# Refining an antibody Fv against antibiotic biosynthesis monooxygenase

The target is antibiotic biosynthesis monooxygenase from Opitutae: MSHIVILEGSVPTDKLEACVELFAKNRLADTKTYDGCQSCLGAVNKSESVITLWTQWESAEHFDRYMEWRTERGDFAEVLSYFIGEPRITRSKLFFS

The starting Fv, numbered sequentially along each chain: VH: QVQLVQSGAEVKKPGSSVKVSCKASGGTFRNLAFSWVRQAPGQGLEWMGWILPIYGIANYAQKFQGRVIITADESSNTAYMELNSLKSEDTAVYYCAKLPTNPNSKEINFAGFAFDIWGQGTMVTVSS VL: DIVLTQTPLSLPVSLGDQASISCRSSQSDEQFPALNYPHWYLQKPGQSPKLLIYKTSNRASGVPDRFSGSGSGTDFTLKISRVEAEDLGVYFCSQLSFTFRITFGAGTKLELK

Folding the sequences together gives this model.
Amino acid sequence: MSHIVILEGSVPTDKLEACVELFAKNRLADTKTYDGCQSCLGAVNKSESVITLWTQWESAEHFDRYMEWRTERGDFAEVLSYFIGEPRITRSKLFFS
Amino acid sequence: QVQLVQSGAEVKKPGSSVKVSCKASGGTFRNLAFSWVRQAPGQGLEWMGWILPIYGIANYAQKFQGRVIITADESSNTAYMELNSLKSEDTAVYYCAKLPTNPNSKEINFAGFAFDIWGQGTMVTVSS
Amino acid sequence: DIVLTQTPLSLPVSLGDQASISCRSSQSDEQFPALNYPHWYLQKPGQSPKLLIYKTSNRASGVPDRFSGSGSGTDFTLKISRVEAEDLGVYFCSQLSFTFRITFGAGTKLELK
Repeated sequence: MSHIVILEGSVPTDKLEACVELFAKNRLADTKTYDGCQSCLGAVNKSESVITLWTQWESAEHFDRYMEWRTERGDFAEVLSYFIGEPRITRSKLFFS
Repeated sequence: QVQLVQSGAEVKKPGSSVKVSCKASGGTFRNLAFSWVRQAPGQGLEWMGWILPIYGIANYAQKFQGRVIITADESSNTAYMELNSLKSEDTAVYYCAKLPTNPNSKEINFAGFAFDIWGQGTMVTVSS
Repeated sequence: DIVLTQTPLSLPVSLGDQASISCRSSQSDEQFPALNYPHWYLQKPGQSPKLLIYKTSNRASGVPDRFSGSGSGTDFTLKISRVEAEDLGVYFCSQLSFTFRITFGAGTKLELK
């Protein structure tokens, strides 16, 4: 059963454009091609300065391996550095698509 | 193999600042990542912060936020830790350490932020 | 922040004994299991710490196979199958939090009886 991971967080307004560019050109681009990634979407709410990432994985284990890879690179720390406080991250089973 | 050589011991007065250097030899400096860890006499290890020059970011322990600045200078292959507003409780040995690198891979892998090579330590004594 | 609790704080041994050191983490966030593994260091008297085990069970370069690490979730163990004199010192576990901050345990002193 497919596994859904959603990340959502607030970004300082003066960093929002740079954050979207980093995610689109680098972090979501390499996520999209990682083994087991079925869907990779990013959305921005400019008026609230909020970013939402939606990723779909073949299984929870595929996401766990991806997250280990992301952690080992250290660039998830760069992703986190853009957010005010900590982003909210949720993991769910896909029940309809 | 990467080696880390730190600056010499320092004696400081309360309220002053100290800046400890950590010169790296070997490896490609931009791909190195550094952490600073201190040890008060007879005490355990206390993580202060790390720097990832490849991404241009640093992170600090909550306790040191606002007092510590960690930097890296690629031109001199040197990482620095500056601790401001020194107190007697800051008397400790200050270590730099590096995160692992994979010399046989083009991909960066920090191995869960382990610290594989450590400098020799720098004693900083804060006394009036 | 993560709290790492090491037990025991002092472990007296005879040479040739098996030794076992525990590290328990306050970070039980199953969202990121890739961050829920410790590293182990040995600090011999008068020396800098040295990496022994990384990511729960991987021996660092040059570390003898009498050292092994294991565990999952929040409970981790370092074992020494036969203690040698060069193994004496203080053992520290460490862990990376999901905010990419690092915590050390208080240390376990391995010493002769």

All structures and outcomes here come from comparing computed interfaces, not from measurement.

Step 1. Heavy-chain L52F with light-chain L96I and T99P sharply lowers predicted affinity. The larger F52 reaches target A77 as well as G74, but heavy-chain Y55 and I108 lose hold of target R73, perhaps because the ring crowds the site. I96 makes no stable contact, and P99 keeps target E86. The starting design remains the running best.

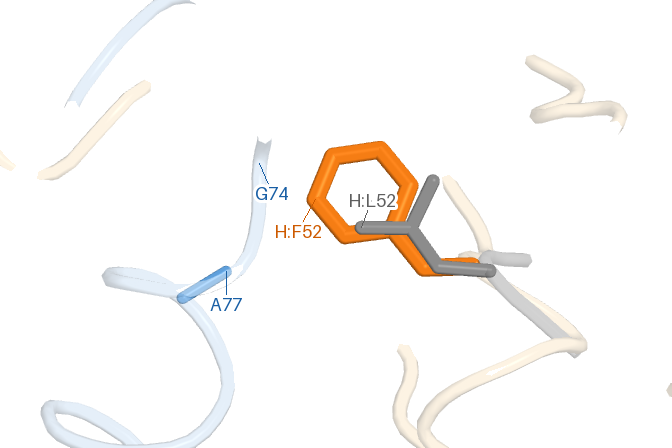
Heavy-chain L52F near target G74 and A77, with the old side chain gray, the new one orange and target residues blue. Here and below, any dashes link polar atoms that lie close in one sampled model; some don't hold up in repeat predictions, and the text doesn't count them.

Step 2. Heavy-chain I57N and F113L are predicted to impair binding severely. I57 originally rests against target A77 and E78, and F113 against G74. Losing hydrophobic surface may be costly, but the variant cannot be placed reliably, so its contacts offer no explanation.

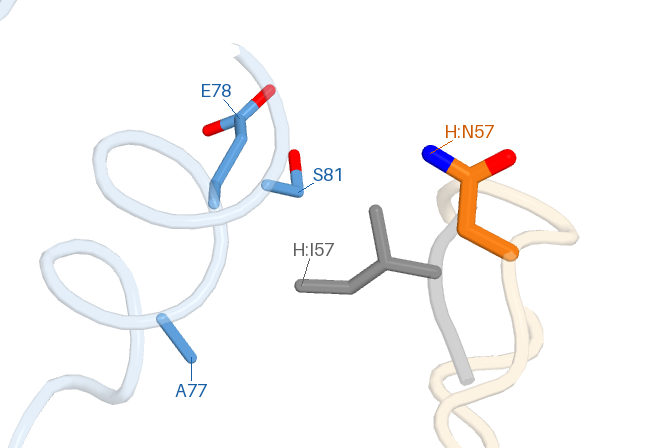
Heavy-chain I57N, overlaid on the earlier pose, with target A77, E78 and S81.

Step 3. With heavy-chain F113W and light-chain A34W, predicted affinity rises, and both are carried forward. W113 trades contact with target G74 for a hydrogen bond to the T71 backbone, which phenylalanine cannot donate. W34 spreads across target F63, M67 and E68, where alanine reaches only E68. Either gain could offset the contacts that light-chain F32 and L35 give up.

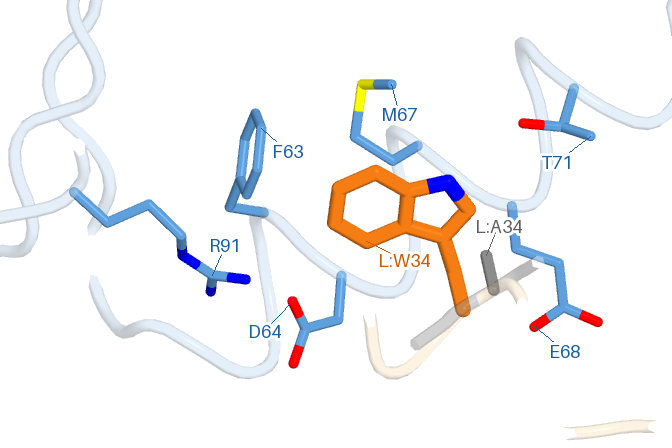
Light-chain A34W among target F63, D64, M67, E68, T71 and R91.

Step 4. Heavy-chain Y55F and light-chain F98Y leave predicted binding essentially unchanged, and neither is kept. F55 loses the hydrogen bond to the target's R73 backbone but still covers G74, D75 and E78, suggesting that the hydroxyl is dispensable. Y98 only grazes the target.

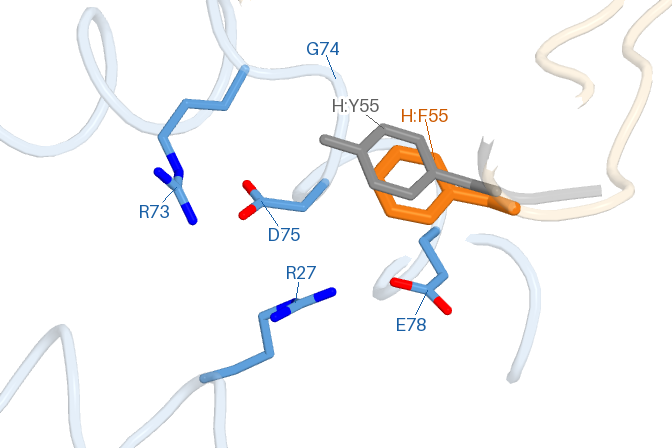
Heavy-chain Y55F beside target R27, R73, G74, D75 and E78.

Step 5. The pair heavy-chain F110G and light-chain P33Y underperforms badly in silico. G110 still hydrogen-bonds to target E72, but the ring that lay across E72, R73 and G74 is gone, and heavy-chain I108 shifts off R73. Y33 meets target D64 as proline does. Both substitutions could also loosen their loops.

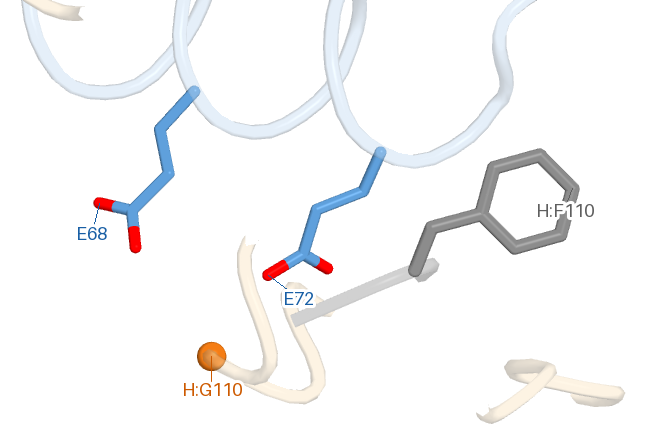
Heavy-chain F110G near target E68 and E72, with the old binder overlaid on the new pose.

Step 6. Predicted affinity falls with light-chain K55L and F100V. Leucine cannot replace the salt bridges from K55 to target E68 and E72. Valine reaches only target A77, whereas F100 also spans T71, F76 and L80. Either loss could explain the drop.

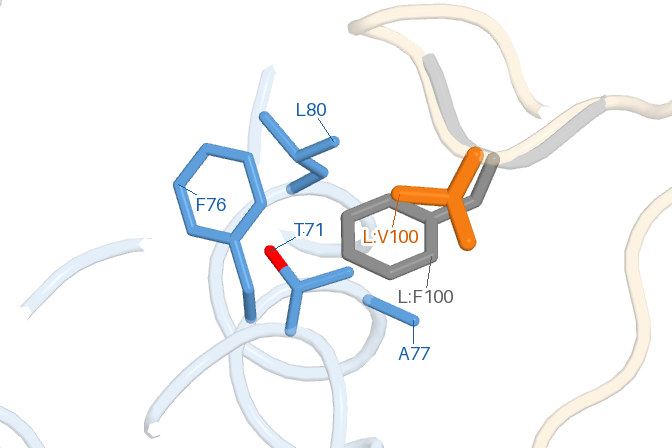
Light-chain F100V facing target T71, F76, A77 and L80.

Step 7. Heavy-chain I108L and F110I, with light-chain P33A, leave predicted affinity about level and are not kept. I110 preserves the backbone hydrogen bond with target E72 without the ring's packing, while L108 and A33 only brush the target. Neither that ring nor the proline seems essential.

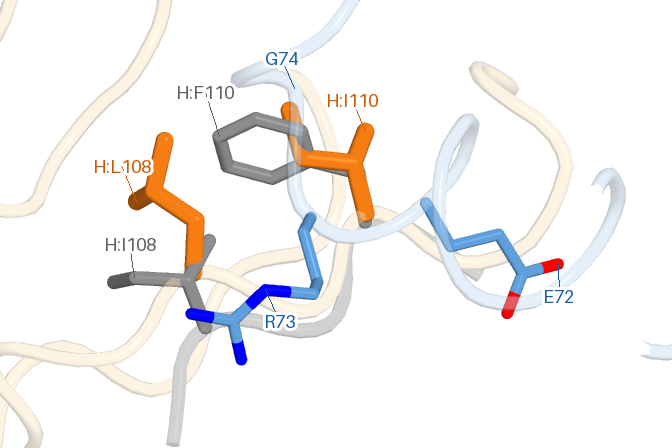
Heavy-chain F110I and I108L beside target E72, R73 and G74.

Step 8. Predicted binding is greatly reduced by heavy-chain N109I and W113P with light-chain F100W. P113 loses the hydrogen bond to target T71, and neighboring heavy-chain A111 and G112 lose theirs to E72, suggesting that proline distorts the loop. I109 remains marginal, while W100 swaps target F76 for G74.

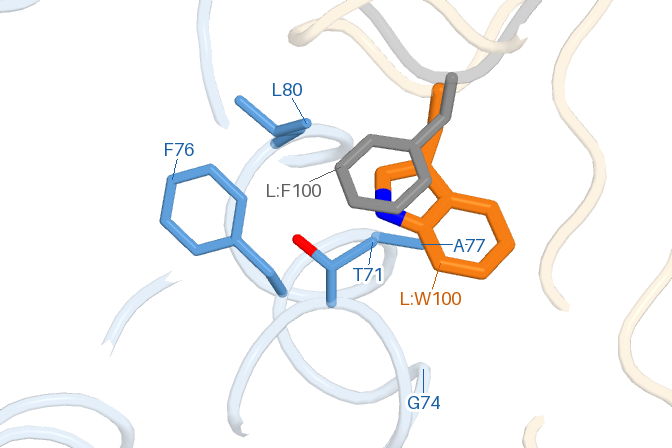
Light-chain F100W among target T71, G74, F76, A77 and L80.

Step 9. Heavy-chain G112N and light-chain F100Y give lower predicted affinity. Y100 keeps the ring's contacts and adds a hydrogen bond to target T71. However, target E72 loses its bonds to heavy-chain positions 111 and 112 and its salt bridge with light-chain K55. The loop may need glycine's small size here.

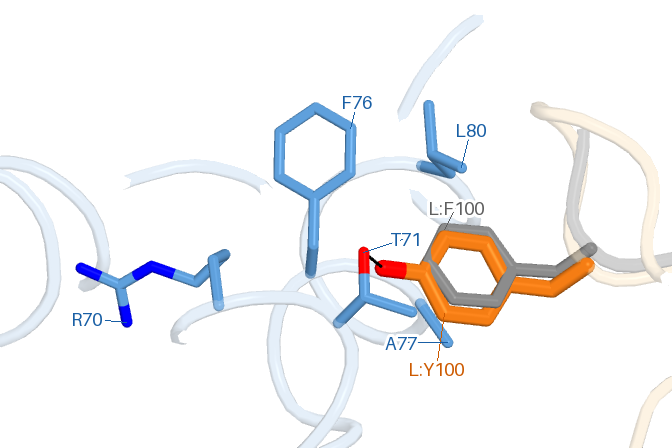
Light-chain F100Y with target R70, T71, F76, A77 and L80.

Step 10. Light-chain Q31L, T56V and T99P make little difference to predicted binding and are dropped. L31 replaces a hydrogen bond to the target's I89 backbone with packing against I89 and R91. V56 makes no lasting contact, and P99 stays by target E86. Since proline is tolerated here, the other substitutions in step 1 look likelier to have caused that loss.

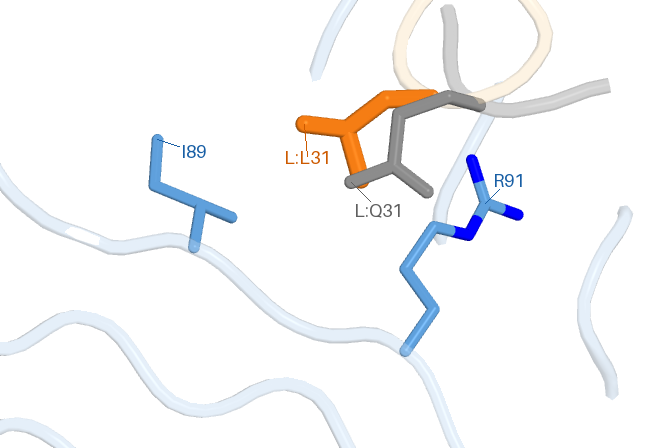
Light-chain Q31L against target I89 and R91.

Step 11. Heavy-chain W50M with W113K underperforms the running best in silico. M50 loses the contact with target A77, and K113 the hydrogen bond to T71. Flexible side chains may be poor replacements for these broad, rigid rings.

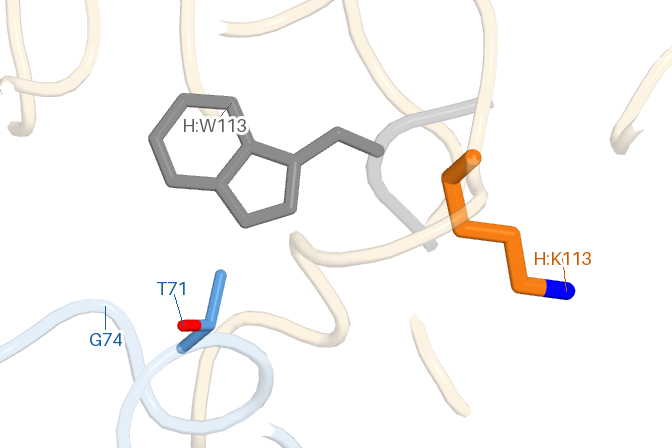
Heavy-chain W113K near target T71 and G74.

Step 12. Heavy-chain N109L with light-chain Y37K and T99L is predicted to improve binding, and this variant becomes the running best. K37 turns a simple contact with target E68 into a salt bridge, adding positive charge to an acidic patch. L109 settles against target E72, which asparagine only skims, and L99 retains E86. The salt bridge is a plausible cause, though it is not tested alone.

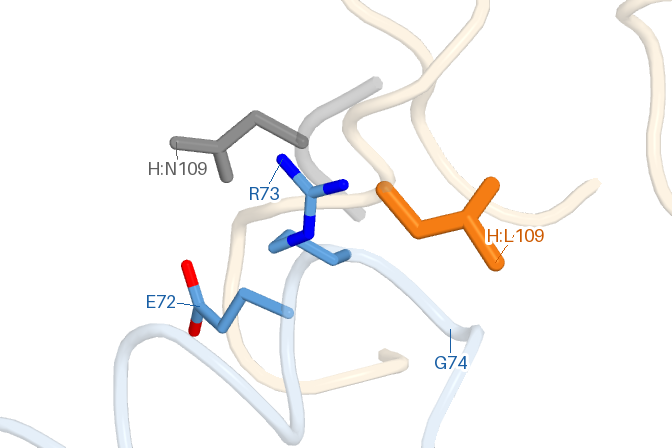
Heavy-chain N109L beside target E72, R73 and G74.

Step 13. Predicted binding is roughly unchanged with heavy-chain L109R and light-chain L99P, so neither is adopted. R109 lies against target W69 and E72 without forming a salt bridge, and P99 makes only glancing contact with L80 and E86. Both positions appear permissive.

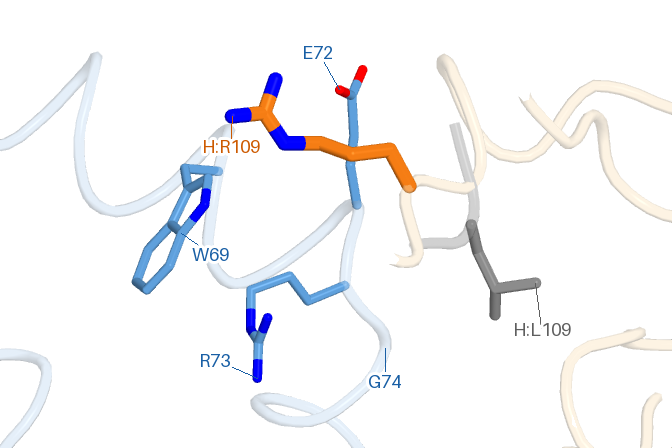
Heavy-chain L109R with target W69, E72, R73 and G74.

Step 14. Heavy-chain Y55T with light-chain P33K and L35T lowers predicted affinity. T55 loses tyrosine's hold on target R73, G74 and D75. K33 meets target D64 without a salt bridge, and T35 gives up a faint contact with T71. Alongside step 4, this suggests that the ring at heavy-chain 55 matters.

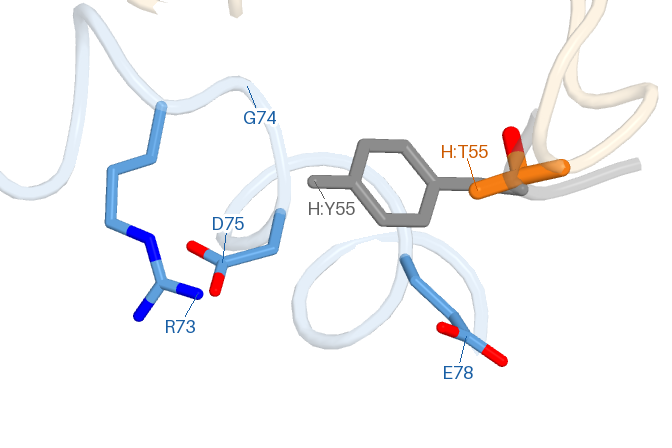
Heavy-chain Y55T facing target R73, G74, D75 and E78.

Step 15. Heavy-chain L109N and light-chain F100Y leave predicted affinity much the same and are not kept. N109 hydrogen-bonds to target E72 and Y100 to the T71 backbone, but heavy-chain E107 loses its salt bridge with R73. Tyrosine's tolerance here points to G112N as the likelier liability in step 9.

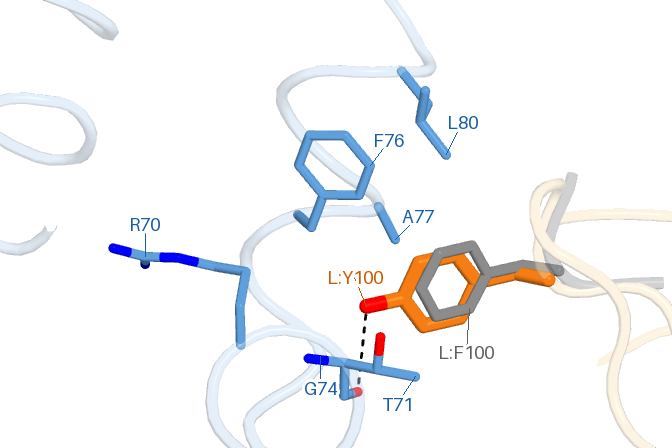
Light-chain F100Y among target R70, T71, G74, F76, A77 and L80.

The best design overall comes from step 12, with a confidently modelled interface and higher predicted affinity than the start. It carries heavy-chain N109L and F113W and light-chain A34W, Y37K and T99L: VH: QVQLVQSGAEVKKPGSSVKVSCKASGGTFRNLAFSWVRQAPGQGLEWMGWILPIYGIANYAQKFQGRVIITADESSNTAYMELNSLKSEDTAVYYCAKLPTNPNSKEILFAGWAFDIWGQGTMVTVSS VL: DIVLTQTPLSLPVSLGDQASISCRSSQSDEQFPWLNKPHWYLQKPGQSPKLLIYKTSNRASGVPDRFSGSGSGTDFTLKISRVEAEDLGVYFCSQLSFLFRITFGAGTKLELK

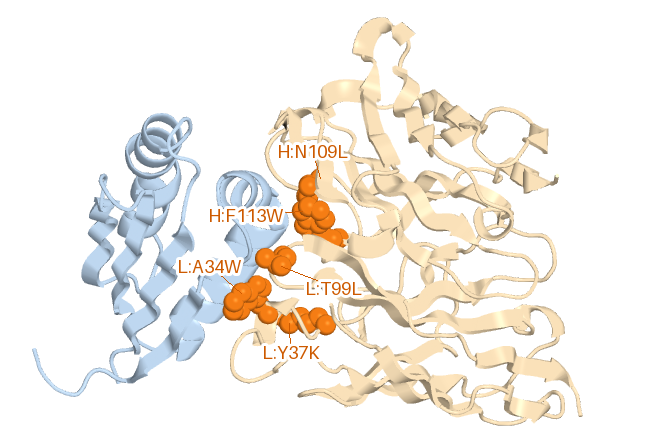
The final complex, with the target pale blue, the binder pale orange and substituted side chains as orange spheres.

What does this target want? With the caveat that substitutions are tested in groups, the predictions favor aromatic rings over its helical surface: light-chain W34 across F63 and M67, light-chain F100 or Y100 over T71, F76, A77 and L80, and heavy-chain W113 bonding to the T71 backbone. Heavy-chain W50 and I57 cover target A77, and an aromatic at heavy-chain 55 covers G74 and D75. The target's acidic E68 and E72 suit lysines at light-chain 37 and 55, with heavy-chain G112 offering its backbone to E72.

Heavy-chain 109 and light-chain 31 and 99 appear flexible in what they accept. The predictions argue against shrinking those key rings, removing the charge at light-chain 55, enlarging heavy-chain L52 or G112, or placing glycine at heavy-chain 110 or proline at 113.